# Side-chain swaps in a nanobody against a Chloroflexota sulfurtransferase

The site on this Chloroflexota bacterium sulfurtransferase posed a mixed chemical problem: a binder had to cover aromatic and aliphatic side chains while accommodating polar helix ends, glycine-rich loops and nearby carboxylates. All structures and outcomes described here were computed, and none was tested experimentally.

Target sequence: MVVGYDAEGGHHAARLWLALRRFGHDRMAVMEGGIQKWIAEGRSLETGDRSLDTPAVFTPRPRERVVASKADVLAAVRSGDPWLLDVRRDAEFTGAENRAARGGHIPGAVNIPWKDALKEDWTLRDADELEDFYTNAGFGPETSTITYCQAGVRAAFTHLVLTALGHDDVRTYDGSWEEWGNDPAVPIITGRS

Starting nanobody: QVQLQESGGGLVQPGGSLRLSCAASGDISRFYVLGWYRQSPGKQRELVATIAKDGTLKHVYSVKGRFTISRENAKNAWYLQMNSLKPEDTGVYYCHALLSRRDESWGQGTQVTVSS

Numbering runs sequentially along each chain rather than following an antibody scheme. Every swap was made in the nanobody, and each variant was compared with the parent, meaning the best design up to that point.

## 1. Tyr32Lys + Lys53Ala

Tyr32, in CDR1, hydrogen-bonded to target Asp132 and lay against Thr135 and Asn136. Lys53, in CDR2, met target Asn136 through packing and a backbone-to-backbone hydrogen bond. The variant ranked far worse and had no reliable docked structure. Altering two contacts with Asn136 together may have loosened the interface.

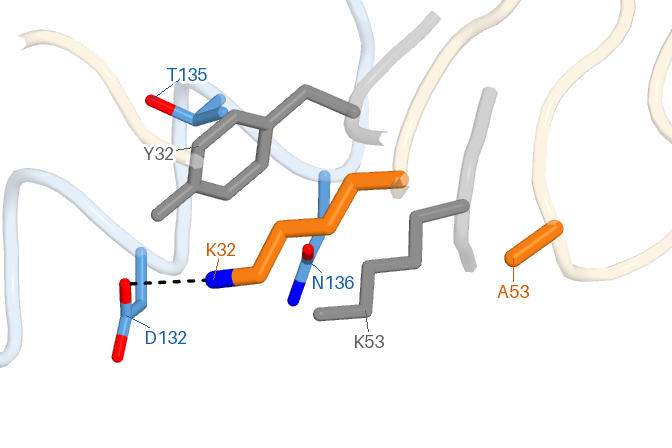
Tyr32Lys + Lys53Ala near target Asp132, Thr135 and Asn136, with old side chains gray, new ones orange and target residues blue. Dashes in these pictures mark polar contacts in a single prediction; a bond that most other predictions lack is treated as absent in the text.

## 2. Tyr32Ser + Val33Leu + Arg102Ile

Beside Tyr32, Val33 touched target Gly138, while Arg102 in CDR3 rested on target Pro141. The calculation strongly disfavored this combination and could not place it confidently. Serine probably lacked tyrosine's reach, although any of the swaps could have been responsible.

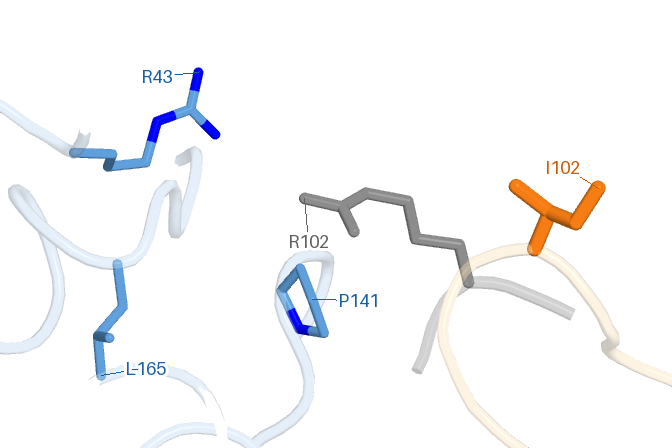
Arg102Ile on the parent's pose, near target Arg43, Pro141 and Leu165.

## 3. Tyr32Leu + Lys58Gln

Tyr32 was again replaced, along with Lys58 of CDR2, which contacted target Gly80 and Trp83 and hydrogen-bonded to the Gly108 backbone. Predicted binding was much worse, with no dependable pose. Leucine lacks tyrosine's hydroxyl, and glutamine is shorter than lysine and uncharged, so two polar contacts may have suffered.

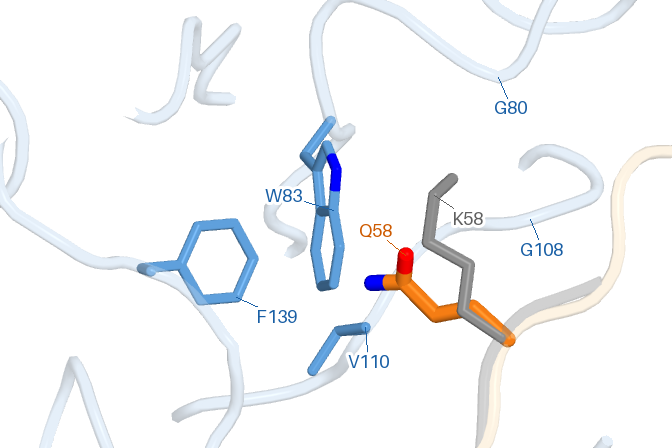
Lys58Gln on the parent's pose, near target Gly80, Trp83 and Gly108.

## 4. Ala52Met + Thr56Val + Lys58Gln

Within CDR2, Ala52 sat against target Ala137, Thr56 against Val110, and Lys58 against Gly80 and Trp83. This variant also ranked far worse, and its placement was uncertain. Methionine may have crowded a space suited to a methyl group.

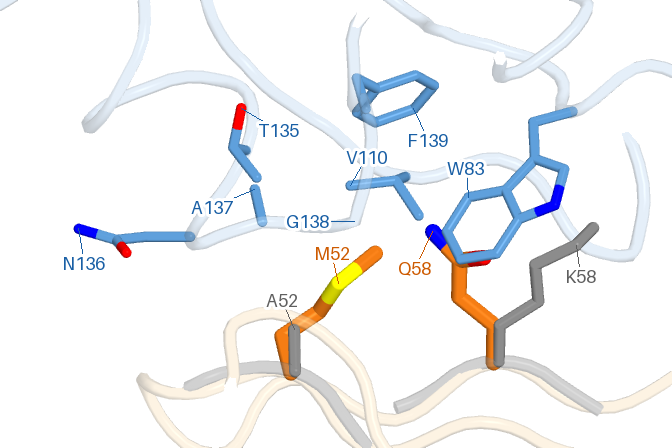
Lys58Gln + Ala52Met on the parent's pose, near target Trp83, Val110 and Ala137.

## 5. Asp54Tyr + His59Asn + Arg101Lys

In CDR2, Asp54 shared a backbone hydrogen bond with target Asn136 and touched both it and Ala137, while His59 grazed Gly108. Arg101, in CDR3, formed salt bridges with target Glu131 and Asp132 and contacted Pro141. The variant was predicted to bind far worse, and no convincing complex emerged. A bulky ring at 54 may have disturbed the backbone pairing.

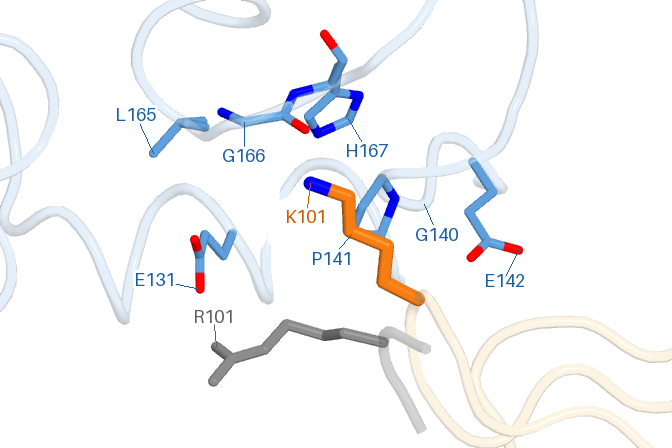
Arg101Lys on the parent's pose, near target Glu131, Pro141 and Glu142.

## 6. Thr50Val + Ala52Ile + Thr56Asn

These CDR2 positions had contacted target Trp83, Ala137 and Val110, respectively. The swaps were heavily disfavored and left the docking unresolved. Crowding at 52 was again plausible but was not tested alone.

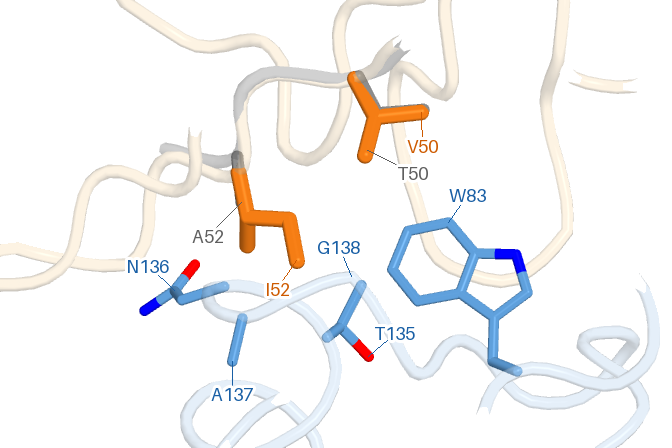
Ala52Ile + Thr50Val on the parent's pose, near target Trp83 and Ala137.

## 7. Asp54Glu + His59Asn + Leu98Phe

Asp54 paired with target Asn136, whereas His59 only brushed Gly108 and Leu98 of CDR3 only brushed Thr135 and Gly140. The ranking fell sharply, with no trustworthy pose. Larger side chains at 54 and 98 may have fitted poorly.

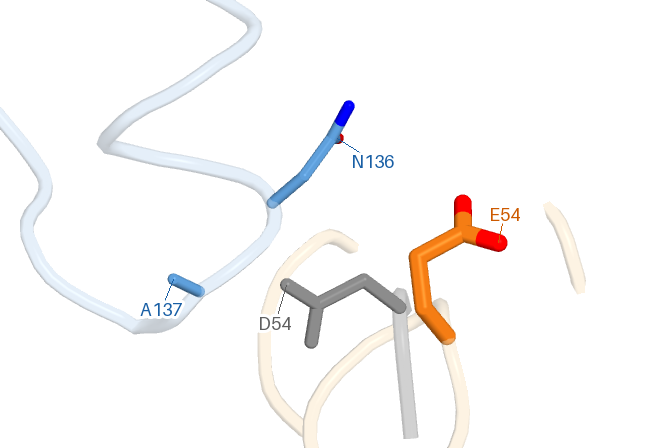
Asp54Glu on the parent's pose, near target Asn136 and Ala137.

## 8. Leu98Ile + Arg101Gly

Leu98 made marginal contact, and Arg101 bridged target Glu131 and Asp132. The variant ranked far below the parent and lacked a well-defined pose. Glycine removed the charge behind those salt bridges and may have made CDR3 more flexible.

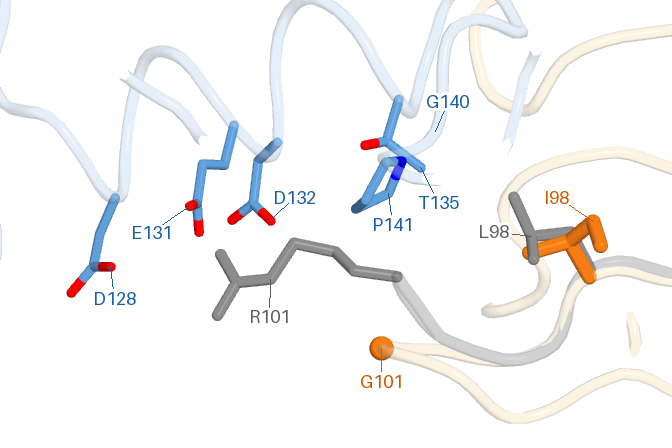
Arg101Gly + Leu98Ile on the parent's pose, near target Glu131, Asp132 and Thr135.

## 9. Asp54Asn + Leu98Ser

Asp54 lay against target Asn136 and Ala137, and Leu98 skimmed Thr135 and Gly140. This variant was predicted to bind far better and became the parent.

Asn54 kept aspartate's contacts, while Ser98 made no lasting ones. Lys58 moved its hydrogen bond from the target's Gly108 backbone to that of Gly80, Arg101 reached Glu142, and Tyr32 lost Asp132 and Asn136. These shifts did not readily explain so large a gain. Removing a negative charge near an acidic surface may have helped, as may relieving bulk at 98.

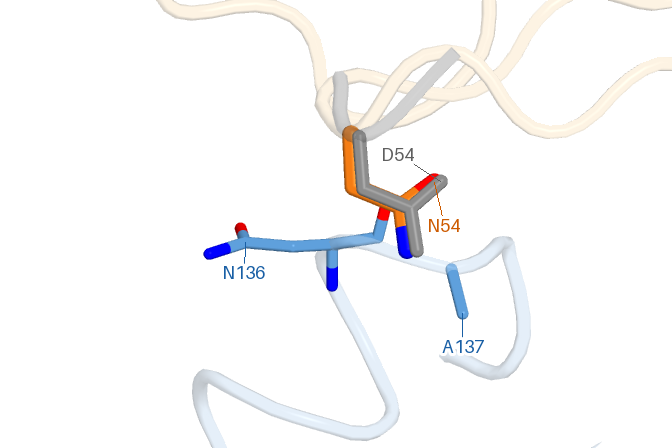
Asp54Asn near target Asn136 and Ala137.

## 10. Asn54Thr + Arg101Lys

Asn54 held the backbone bond to target Asn136, and Arg101 now rested on Pro141 and Glu142. The calculation favored the pair, and both swaps were carried forward. Thr54 preserved the bond, Lys101 touched Pro141 and formed a salt bridge with target Glu131, and Arg102 gained one with target Asp168. Better charge pairing along CDR3 was a plausible cause.

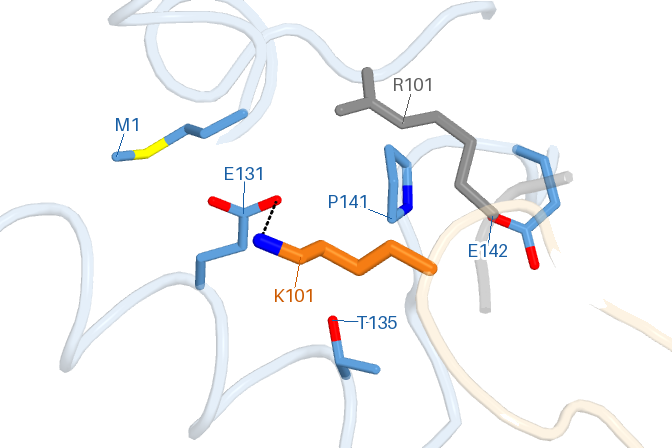
Arg101Lys near target Glu131, Pro141 and Glu142.

## 11. Tyr32Lys + Ala52Ile

Tyr32 by now touched only target Thr135, and Ala52 still faced Ala137. The variant ranked far worse and could not be docked with confidence. As in variants 4 and 6, enlarging position 52 may have obstructed the close approach of CDR2.

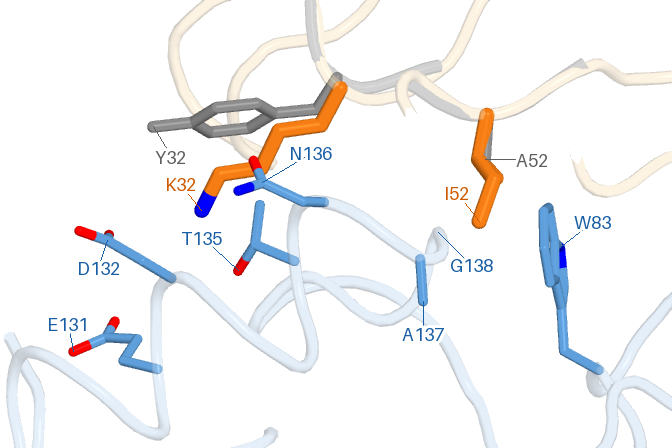
Ala52Ile + Tyr32Lys on the parent's pose, near target Thr135 and Ala137.

## 12. Thr54Asn + Lys101Arg + Glu104Ser

Thr54 paired with target Asn136, Lys101 bridged to Glu131, and Glu104 in CDR3 had no persistent contact. The ranking was essentially unchanged, so the parent was kept.

Asn54 retained the backbone bond, Arg101 bridged both target Glu131 and Asp132, and Ser104 stayed clear of the target. Framework residue Leu47 gained a backbone bond to target Ser79, while Lys58 lost its packing against Gly80. Either residue thus seemed workable at 54 and 101, though Glu104Ser may have offset a cost of reverting them.

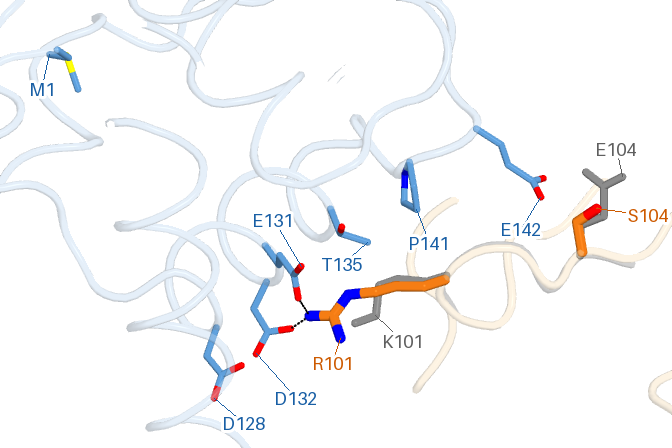
Lys101Arg + Glu104Ser near target Glu131, Asp132 and Pro141.

## 13. Tyr32Arg + Thr50Val + Thr54Asn

Tyr32 touched target Thr135, Thr50 lay on Trp83, and Thr54 met Asn136 and Ala137. The variant ranked better and replaced the parent.

Arg32 kept target Thr135, packed against Gly138, and hydrogen-bonded to the Gly138 backbone and Thr143. Val50 and Asn54 kept their predecessors' contacts. Val33 lost target Gly138, and Lys101 exchanged Glu131 and Pro141 for contact with Glu142. Arginine's long, multi-donor side chain probably suited this polar loop, and valine may have suited the tryptophan ring, but neither effect was isolated.

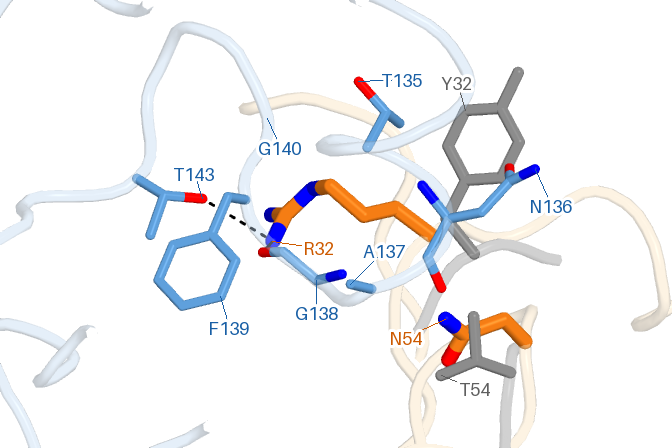
Tyr32Arg + Thr54Asn near target Asn136, Gly138 and Thr143.

## 14. Lys53Leu + His59Thr

Lys53 packed against and backbone-bonded to target Asn136, and His59 lightly touched Gly108. The calculation strongly disfavored the variant. Both new residues kept those contacts, and only the packing of Lys58 against target Gly80 disappeared, which hardly accounted for the size of the drop.

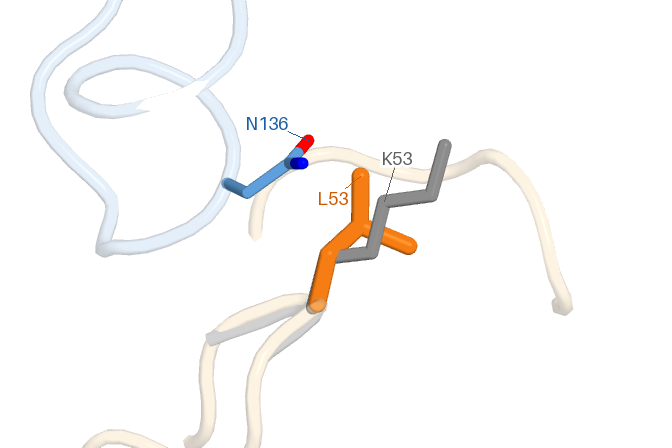
Lys53Leu near target Asn136.

## 15. Arg32Tyr + Val33Ile

Arg32 hydrogen-bonded to target Gly138 and Thr143, and Val33 now rested on Trp83. Predicted binding was worse. Tyr32 retained only target Thr135, although Ile33 added Gly138 to its Trp83 contact. The extra packing apparently did not compensate for arginine's lost hydrogen bonds.

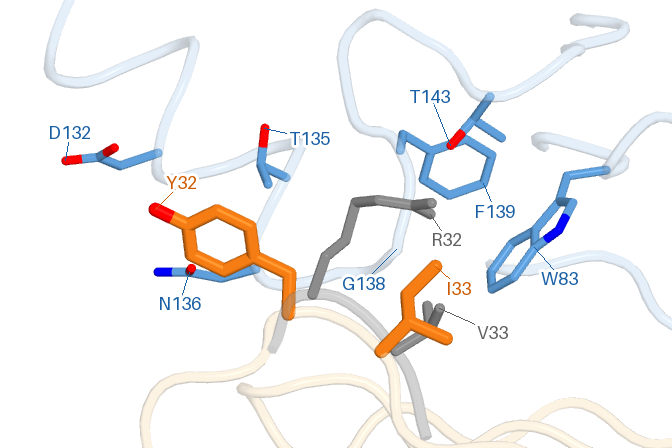
Arg32Tyr + Val33Ile near target Trp83, Thr135, Gly138 and Thr143.

## 16. Lys53His + Lys101Tyr

Lys53 contacted target Asn136, and Lys101 lay against Glu142. The variant ranked far worse, with no credible pose. Losing two positive charges may have weakened attraction to the acidic surface.

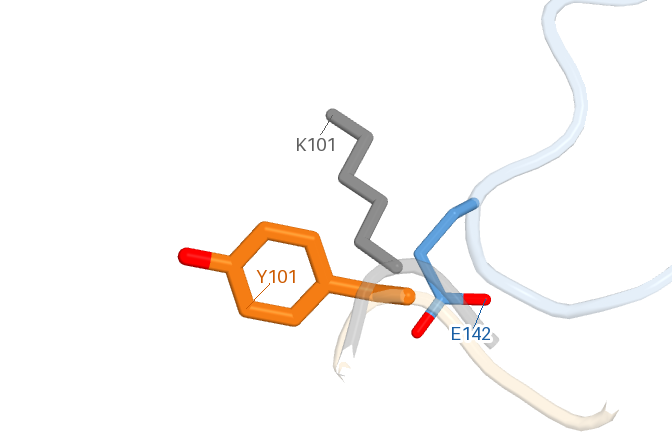
Lys101Tyr on the parent's pose, near target Glu142.

## The final design and what the target favored

Variant 13 was the best overall. It carried Tyr32Arg, Thr50Val, Asp54Asn, Leu98Ser and Arg101Lys, ranked far better than the start, and had a confidently predicted interface.

Final nanobody: QVQLQESGGGLVQPGGSLRLSCAASGDISRFRVLGWYRQSPGKQRELVAVIAKNGTLKHVYSVKGRFTISRENAKNAWYLQMNSLKPEDTGVYYCHASLSKRDESWGQGTQVTVSS

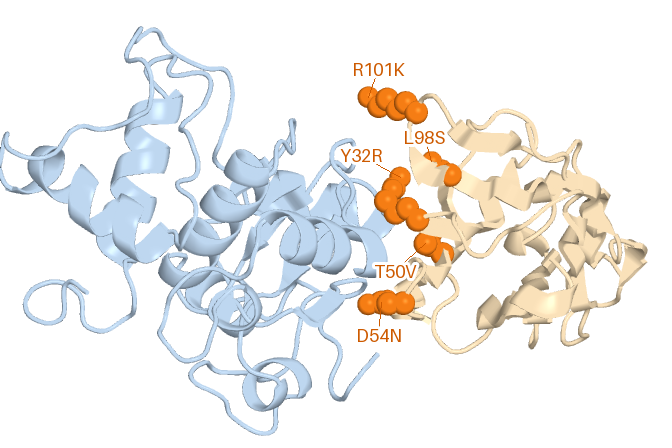
The final complex, with the target pale blue, the binder pale orange and side chains differing from the start as orange spheres.

The predictions favored a CDR2 held close to target Asn136 and Ala137, with backbone hydrogen bonds from binder positions 53 and 54. This went with alanine at 52, lysine at 53 and a small, neutral, polar residue at 54. Arginine at 32 supplied hydrogen bonds to target Gly138 and Thr143. Val33, Val50 and Lys58 covered target Trp83, with Lys58 also bonding to the Gly80 backbone, and Thr56 met target Val110.

Framework residues Leu47, Tyr61 and Lys64 extended the interface, with Tyr61 against target Val77, Pro107, Pro187 and Ile189, but were never varied. In CDR3, the favored designs had serine at 98 and lysine or arginine at 101, near the target's glutamates.

The predictions argued against enlarging 52, placing tyrosine or glutamate at 54, replacing Lys53, Lys58 or His59, and removing the charge at 101. Because every variant combined swaps, these preferences remain inferences rather than single-residue effects.